# Problems on a Minibinder for a YceI-like Domain Protein

The target is the lipid/polyisoprenoid-binding YceI-like domain-containing protein from Mycolicibacterium thermoresistibile, and the binder is a 67-residue minibinder.

Target sequence: MTAPDLTDDPQLVGGYHLIASRSRITFTARSIWGLLPVRGHFAEVTGTGELSADGRVSGALRIEVASLRTGMGRRDEHLRSADFFDAQRFRHIDVAVTGLRREAPQRNAMHLSLRVKDVVNDLSVPVDVSVSPPDTVQISTAVTIDRTRFGVPYNRFGFVVNEVDLTADLSFRRTPR

Starting binder sequence, the first current lead: MDGLTREERMEYFRRMMREWLKNPDAAQELFFNVEFGLTLEEFRELLEAFEDDPRVRKILELEDKHA

Every structure and every binding outcome below is a computer prediction; none has been measured in a laboratory.

## Helices 3 and 4 around the target's W33

Problem 1. Step 1 makes one mutation, F43M. In the current lead, the binder's F43 sits in helix 3 and packs against the target's W33 and F159. Methionine is also greasy, but it is flexible and has no ring. Does it serve as well?

Solution. Predicted binding is far weaker, and the starting design remains the current lead. With M43 the model finds no binding arrangement it trusts, so no new contacts can be read. A likely reason is the loss of an aromatic ring facing two aromatic target residues.

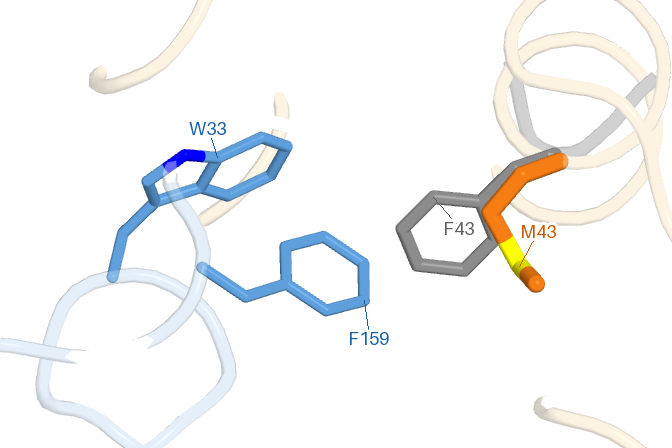
Close-up of F43M, laid onto the earlier design's pose, with the old side chain in gray, the new one in orange and the target's W33 and F159 in blue. Throughout, dashed lines are the polar contacts of just the one model drawn; the description keeps to bonds found in a majority of the models.

Problem 2. Step 2 applies L40F/F43A to the current lead. Both residues lie in the binder's helix 3: L40 packs on the target's W33 and F157, and F43 on W33 and F159. One side chain grows while its neighbor shrinks. Can the first make up for the second?

Solution. The pair ranks far worse and is not carried forward. Neither F40 nor A43 ends up in a reliable predicted position. Alanine is probably too small to replace the ring at 43, but the two mutations arrive together, so the blame can't be assigned.

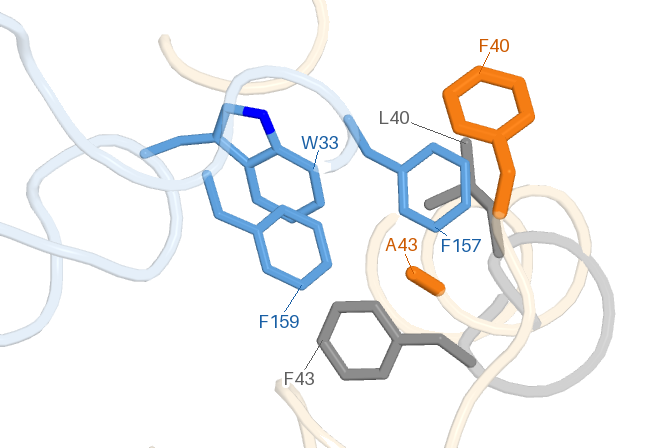
Close-up of L40F and F43A beside the target's W33, F157 and F159.

Problem 3. Step 3 is F43W/H66E. F43 is the helix 3 residue on the target's W33 and F159; H66, near the end of helix 4, also packs on W33. Position 43 now keeps an aromatic ring, but a larger one, while 66 becomes negatively charged. What happens to the interface?

Solution. The modelled interface deteriorates badly, and the lead is unchanged. No dependable placement emerges for W43 or E66. Tryptophan's extra bulk may not fit where phenylalanine does, though the change at 66 could equally be responsible.

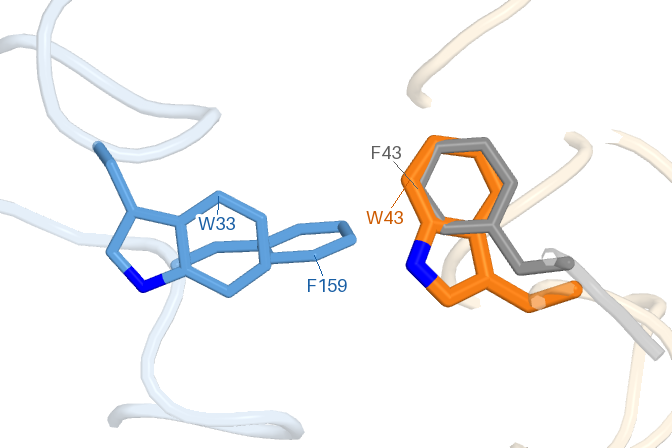
Close-up of F43W beside the target's W33 and F159.

Problem 4. Step 4 is L38M/F43H. L38 lies in the loop between helices 2 and 3, where its backbone hydrogen-bonds to the target's R156. F43 again starts on W33 and F159. Histidine has a ring, but a smaller and more polar one. Is that ring enough?

Solution. By the score the variant is far inferior, so the starting design stays in the lead. The prediction settles on no clear pose for either new residue. Histidine's polarity is a plausible handicap in such a greasy spot, with the caveat that L38M changes at the same time.

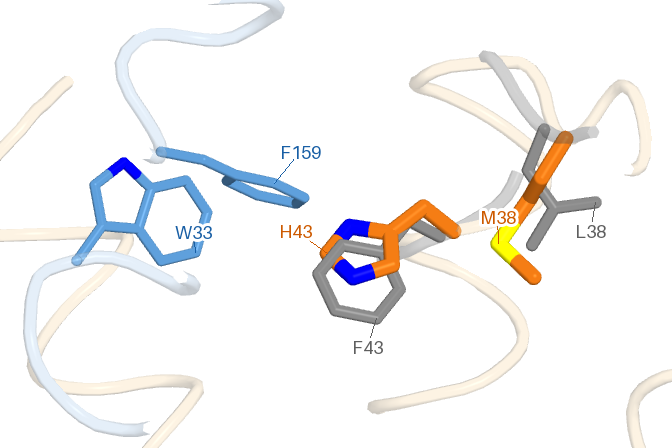
Close-up of F43H from the L38M/F43H variant, laid onto the earlier design's pose, with the target's W33 and F159.

Problem 5. Step 5 makes the single mutation E63P. E63 sits in the binder's helix 4 and packs on the target's W33. What might a proline do at this position?

Solution. The predicted effect is negative, though less severe than in the steps before, and the mutation is dropped. P63 keeps only a marginal contact with W33. Proline tends to disrupt helices, which probably costs helix 4 some of its hold here.

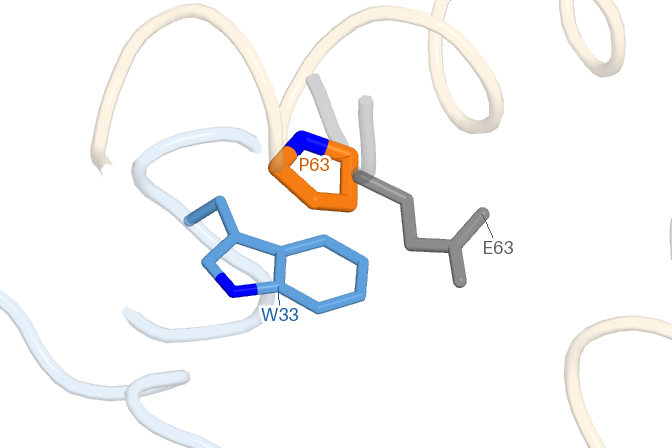
Close-up of E63P beside the target's W33.

## Helix 2 and the loop that follows it

Problem 6. Step 6 is F32K. In helix 2 of the current lead, F32 packs on the target's M72, R74 and R75. Lysine is long enough to reach the same area, but it carries a positive charge. Does reach matter more than character?

Solution. Predicted binding is much weaker, and the lead stands. K32 has no trustworthy predicted position. The simplest inference is that lysine gives up the greasy aromatic surface F32 offers to M72 and the arginine side chains.

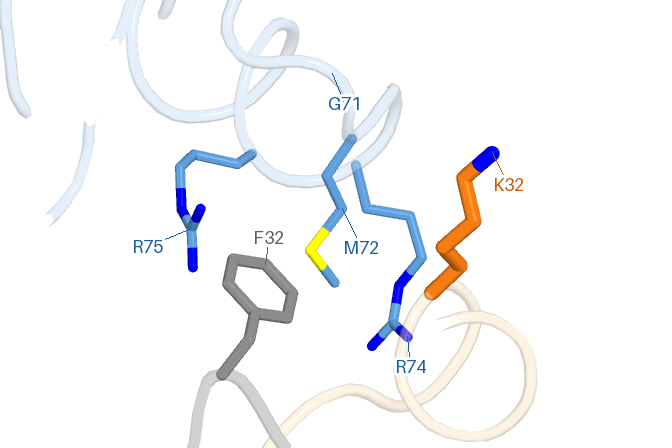
Close-up of F32K, laid onto the earlier design's pose, with the target's G71, M72, R74 and R75.

Problem 7. Step 7 is L38P/E63Y. The loop residue L38 contributes its backbone hydrogen bond to the target's R156, and E63 in helix 4 packs on W33. Proline stiffens the loop, while tyrosine brings a ring toward W33. Which influence prevails?

Solution. The variant ranks far worse and is set aside. Neither P38 nor Y63 can be placed with confidence. Proline restricts the very backbone that bonds to R156, which may be the cause, but the tyrosine is not tested separately.

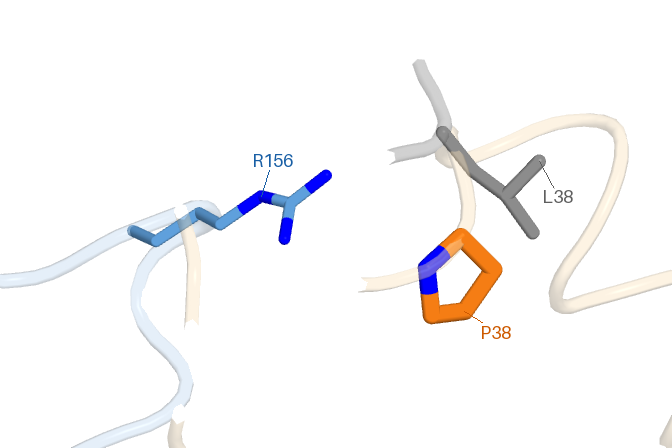
Close-up of L38P beside the target's R156.

Problem 8. Step 8 returns to helix 2 with F32Q. The current lead still has F32 against the target's M72, R74 and R75. Glutamine is polar like lysine, but uncharged. Does removing the charge rescue a polar residue here?

Solution. It does not: the predicted effect is strongly negative, and F32 stays. Once more the model offers no pose worth reading for the new side chain. Since a neutral residue fares as badly as a positive one, the missing aromatic ring looks like the better explanation.

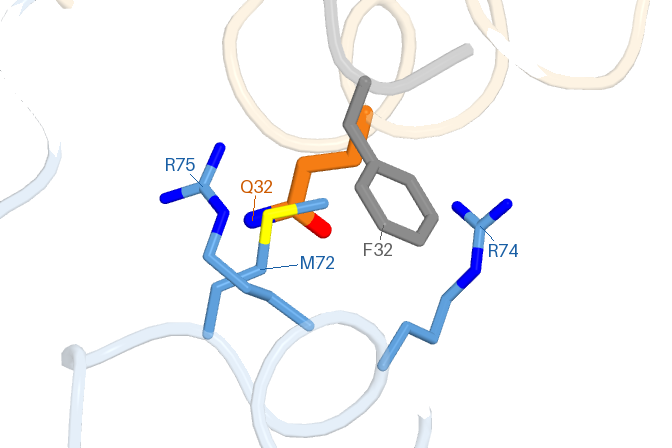
Close-up of F32Q, laid onto the earlier design's pose, with the target's M72, R74 and R75.

Problem 9. Step 9 is F31D/L38V. F31, in helix 2, packs on the target's I32 and L36; L38 holds R156 through its backbone. Aspartate is small and charged, whereas valine is a modest trim of leucine. How does the pair rank?

Solution. It is far inferior by the score, and the current lead does not change. The predicted complex loses definition at both positions. A charged side chain facing the greasy I32 and L36 is a likely problem, although L38V may contribute.

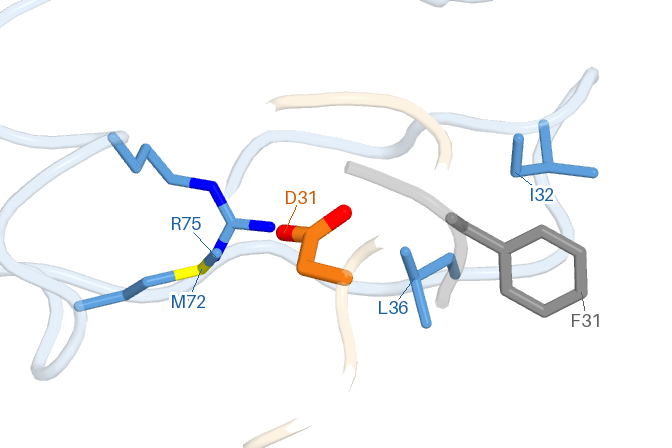
Close-up of F31D, laid onto the earlier design's pose, with the target's I32, L36, M72 and R75.

Problem 10. Step 10 is Q28F/F43A. Q28, in helix 2, packs on the target's L36, and its side chain hydrogen-bonds to the backbone of P37 and to R75. F43, in helix 3, packs on W33 and F159. Can a greasy ring at 28 balance the ring lost at 43?

Solution. The modelled interface deteriorates sharply, so neither mutation is kept. F28 and A43 both lack a dependable pose. Phenylalanine's side chain cannot form the hydrogen bonds Q28 makes, which probably hurts, but F43A is present too.

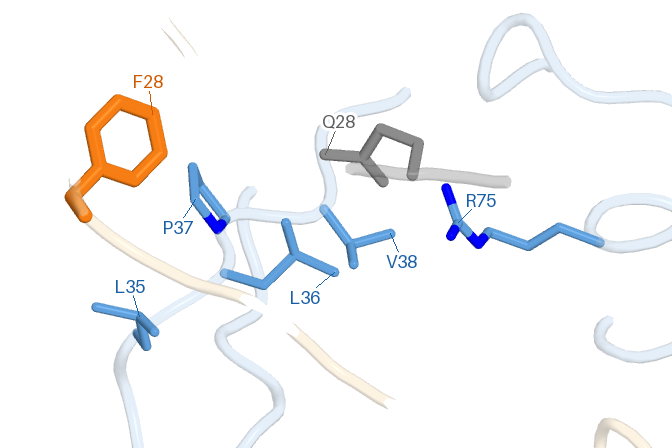
Close-up of Q28F, laid onto the earlier design's pose, with the target's L35, L36, P37, V38 and R75.

Problem 11. Step 11 is T39F. T39 is in the loop after helix 2 and has only a slight contact with the target's F157. With so little to lose, does a large aromatic residue gain something?

Solution. Predicted binding is far weaker, and T39 remains in the lead. No reliable arrangement appears for F39. The old contact is too slight to explain so large a drop; the ring may simply be too bulky for the loop, but that is a guess.

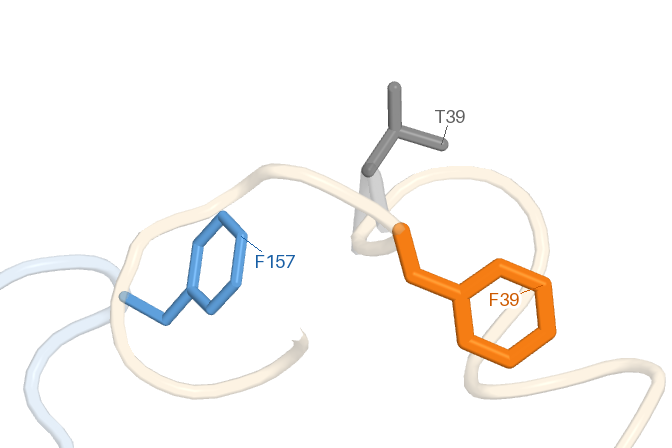
Close-up of T39F, laid onto the earlier design's pose, with the target's F157.

Problem 12. Step 12 is F36R. F36, in helix 2, packs on the target's H78 and Y154. Arginine replaces the ring with a long, charged chain. Does this position insist on an aromatic residue?

Solution. The variant ranks about level with the current lead, which is retained. R36 hydrogen-bonds to H78 and packs on it, but its contact with Y154 is gone. Elsewhere, the binder's I59 now packs on I32 and L62 on L35. The new polar contact may roughly offset the lost packing.

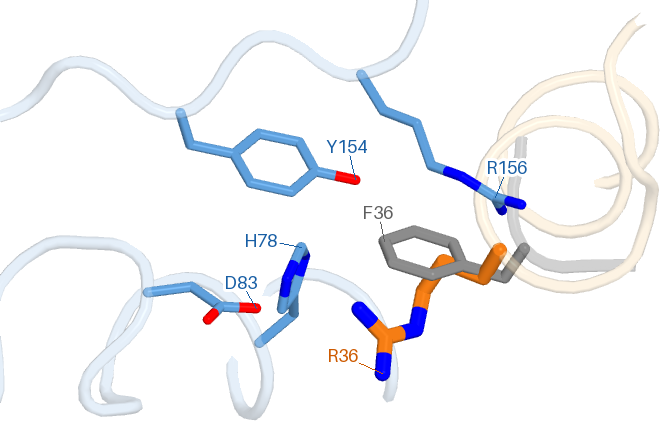
Close-up of F36R with the target's H78, D83, Y154 and R156.

Problem 13. Step 13 is N33D/F36Q, again made on the starting design. Both positions are in helix 2: N33 hydrogen-bonds to the target's R74, and F36 packs on H78 and Y154. One mutation adds a negative charge, the other swaps a ring for a polar chain. What is the combined effect?

Solution. The pair ranks better and becomes the current lead. D33 forms a salt bridge with R74, Q36 hydrogen-bonds to Y154, and the binder's V34 now packs on F159. Opposite charges at 33 and R74 plausibly help, but nothing here separates the two mutations.

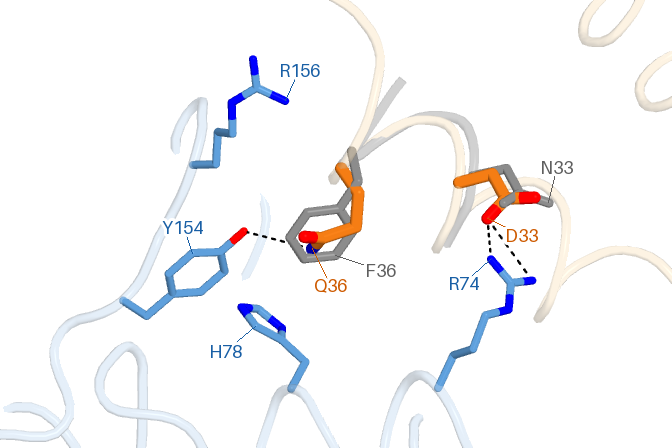
Close-up of N33D and F36Q with the target's R74, H78, Y154 and R156.

## The R156 loop, the W33 patch and Y154

Problem 14. Step 14 applies L38R/L62E to the new lead. The loop residue L38 hydrogen-bonds to the target's R156 through its backbone; L62, in helix 4, packs on W33. Two greasy residues become charged, with opposite signs. Does the interface tolerate them?

Solution. The predicted effect is strongly negative, and the lead from step 13 stays. R38 lies close to the target's R74, and E62 has no lasting contact. W20 and P24 of the binder pick up contacts with L35 and P37, while Q28 loses its bond to R75 and E35 its contacts with Y154. Repulsion between R38 and R74 is one likely factor, inseparable from L62E.

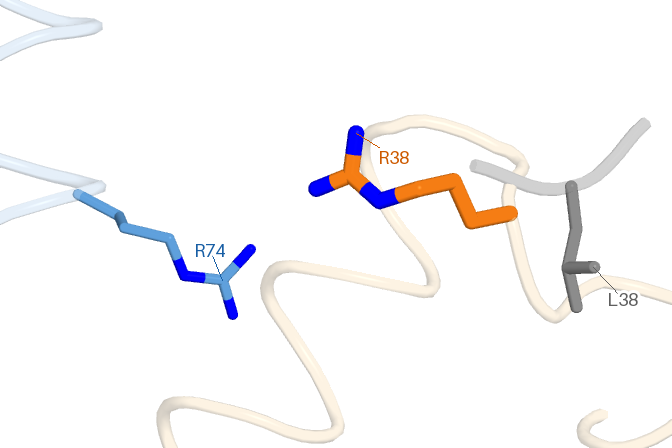
Close-up of L38R beside the target's R74.

Problem 15. Step 15 is F31R/F32E. In the current lead, helix 2 places F31 on the target's I32 and L36, and F32 on M72, R74, R75 and H78. Glutamate could in principle attract the arginines. Is that a fair exchange for two rings?

Solution. The double mutant is far inferior by the score and goes no further. The model commits to no pose for R31 or E32. Losing two greasy aromatic surfaces at once probably outweighs any attraction between charges.

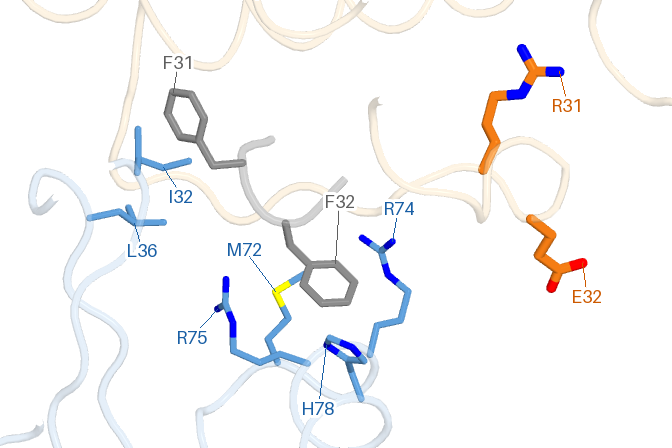
Close-up of F31R and F32E, laid onto the earlier design's pose, with the target's I32, L36, M72, R74, R75 and H78.

Problem 16. Step 16 is L40F/E63H. L40 in helix 3 packs on the target's W33 and F157, and E63 in helix 4 packs on W33. Both become ring-bearing residues, and this time F43 is untouched. How does the pair compare with the lead?

Solution. The modelled interface improves, and the double mutant takes the lead. F40 still packs on W33 and F157, and H63 on W33, while the binder's I59 shifts from L35 to I32. Rings beside the aromatic W33 may suit it better, but the gain belongs to the pair.

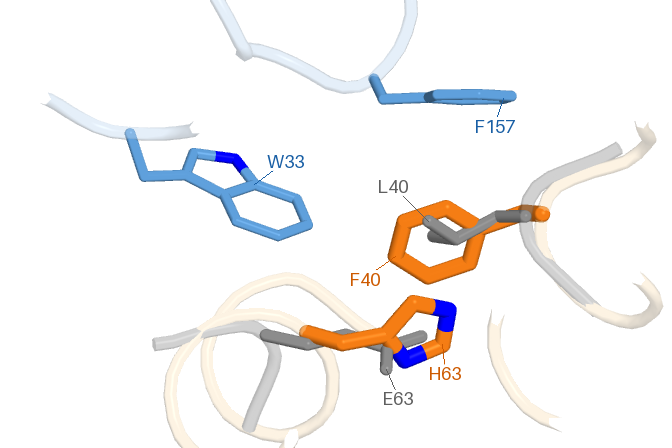
Close-up of L40F and E63H with the target's W33 and F157.

Problem 17. Step 17 makes one mutation, E35N. E35, in helix 2, hydrogen-bonds to the target's Y154, packs on Y154 and F159, and hydrogen-bonds to R156 through its own backbone. Asparagine is shorter and uncharged. Does the interface miss the glutamate?

Solution. Predicted binding is stronger, and E35N joins the lead. N35 keeps the hydrogen bond to Y154, the backbone bond to R156 and the packing on F159. It loses its packing on Y154, but its side chain gains a hydrogen bond to the backbone of R156. That added bond is the likeliest source of the improvement.

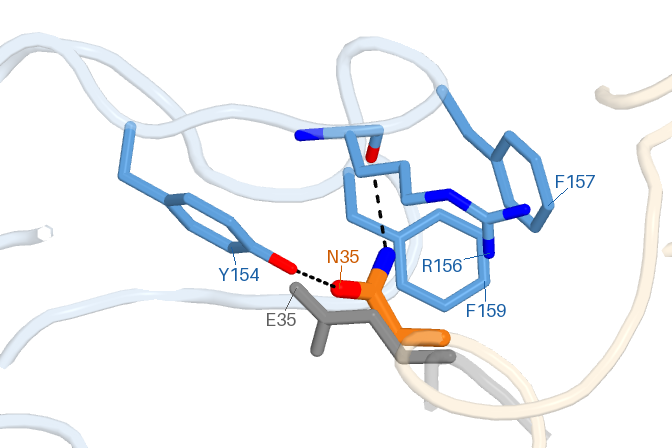
Close-up of E35N with the target's Y154, R156, F157 and F159.

## The best design and what this target wants from a binder

The design from step 17 is the best overall, and it ranks far better than the start. It carries N33D, E35N, F36Q, L40F and E63H.

Final binder sequence: MDGLTREERMEYFRRMMREWLKNPDAAQELFFDVNQGLTFEEFRELLEAFEDDPRVRKILELHDKHA

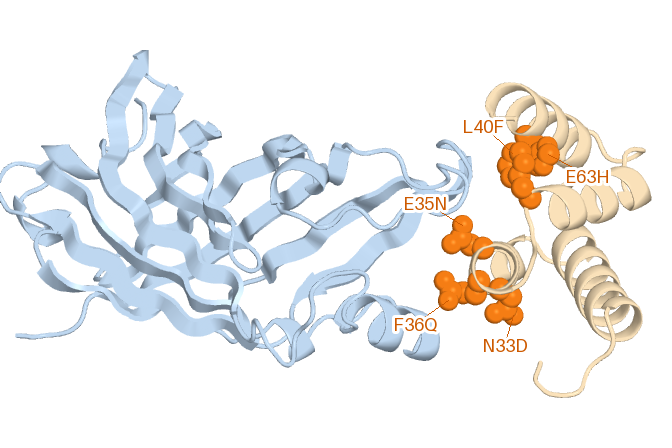
The whole final complex, with the target in pale blue, the binder in pale orange and the side chains that differ from the start as orange spheres.

The predictions favor a greasy, aromatic core. The binder's F43 meets the target's I32, W33, F157 and F159, and methionine alone is enough to spoil it; alanine, tryptophan and histidine also fail, though always with a partner mutation. F32 belongs against M72, R74, R75 and H78: lysine and glutamine each fail there alone, and glutamate fails alongside F31R. F31 looks best kept greasy on I32 and L36, since both charged replacements fail, but neither is tested by itself.

Around that core, the predictions favor polar residues matched to their neighbors. Asparagine at 35, facing Y154 and R156, is the clearest gain because it is tested alone. Aspartate at 33, paired with R74, and glutamine at 36, near Y154, improve the design together, so their shares are unknown. Position 36 is forgiving, as arginine there changes little. Q28 seems worth keeping for its bonds to P37 and R75, on the evidence of one paired mutation.

Around W33, phenylalanine at 40 and histidine at 63 help as a pair. A ring at 63 is no guarantee, since tyrosine fails there alongside L38P, and proline alone is harmful. L62 and H66 also pack on W33; glutamate fails at each, but only in combination.

Finally, the predictions advise against disturbing the loop. Every replacement of L38, whose backbone bonds to R156, ranks far worse, though never alone, and a bulky phenylalanine at 39 is harmful by itself. What to avoid, then, is charge or lost rings in the greasy core, proline in helix 4, and bulk in the loop.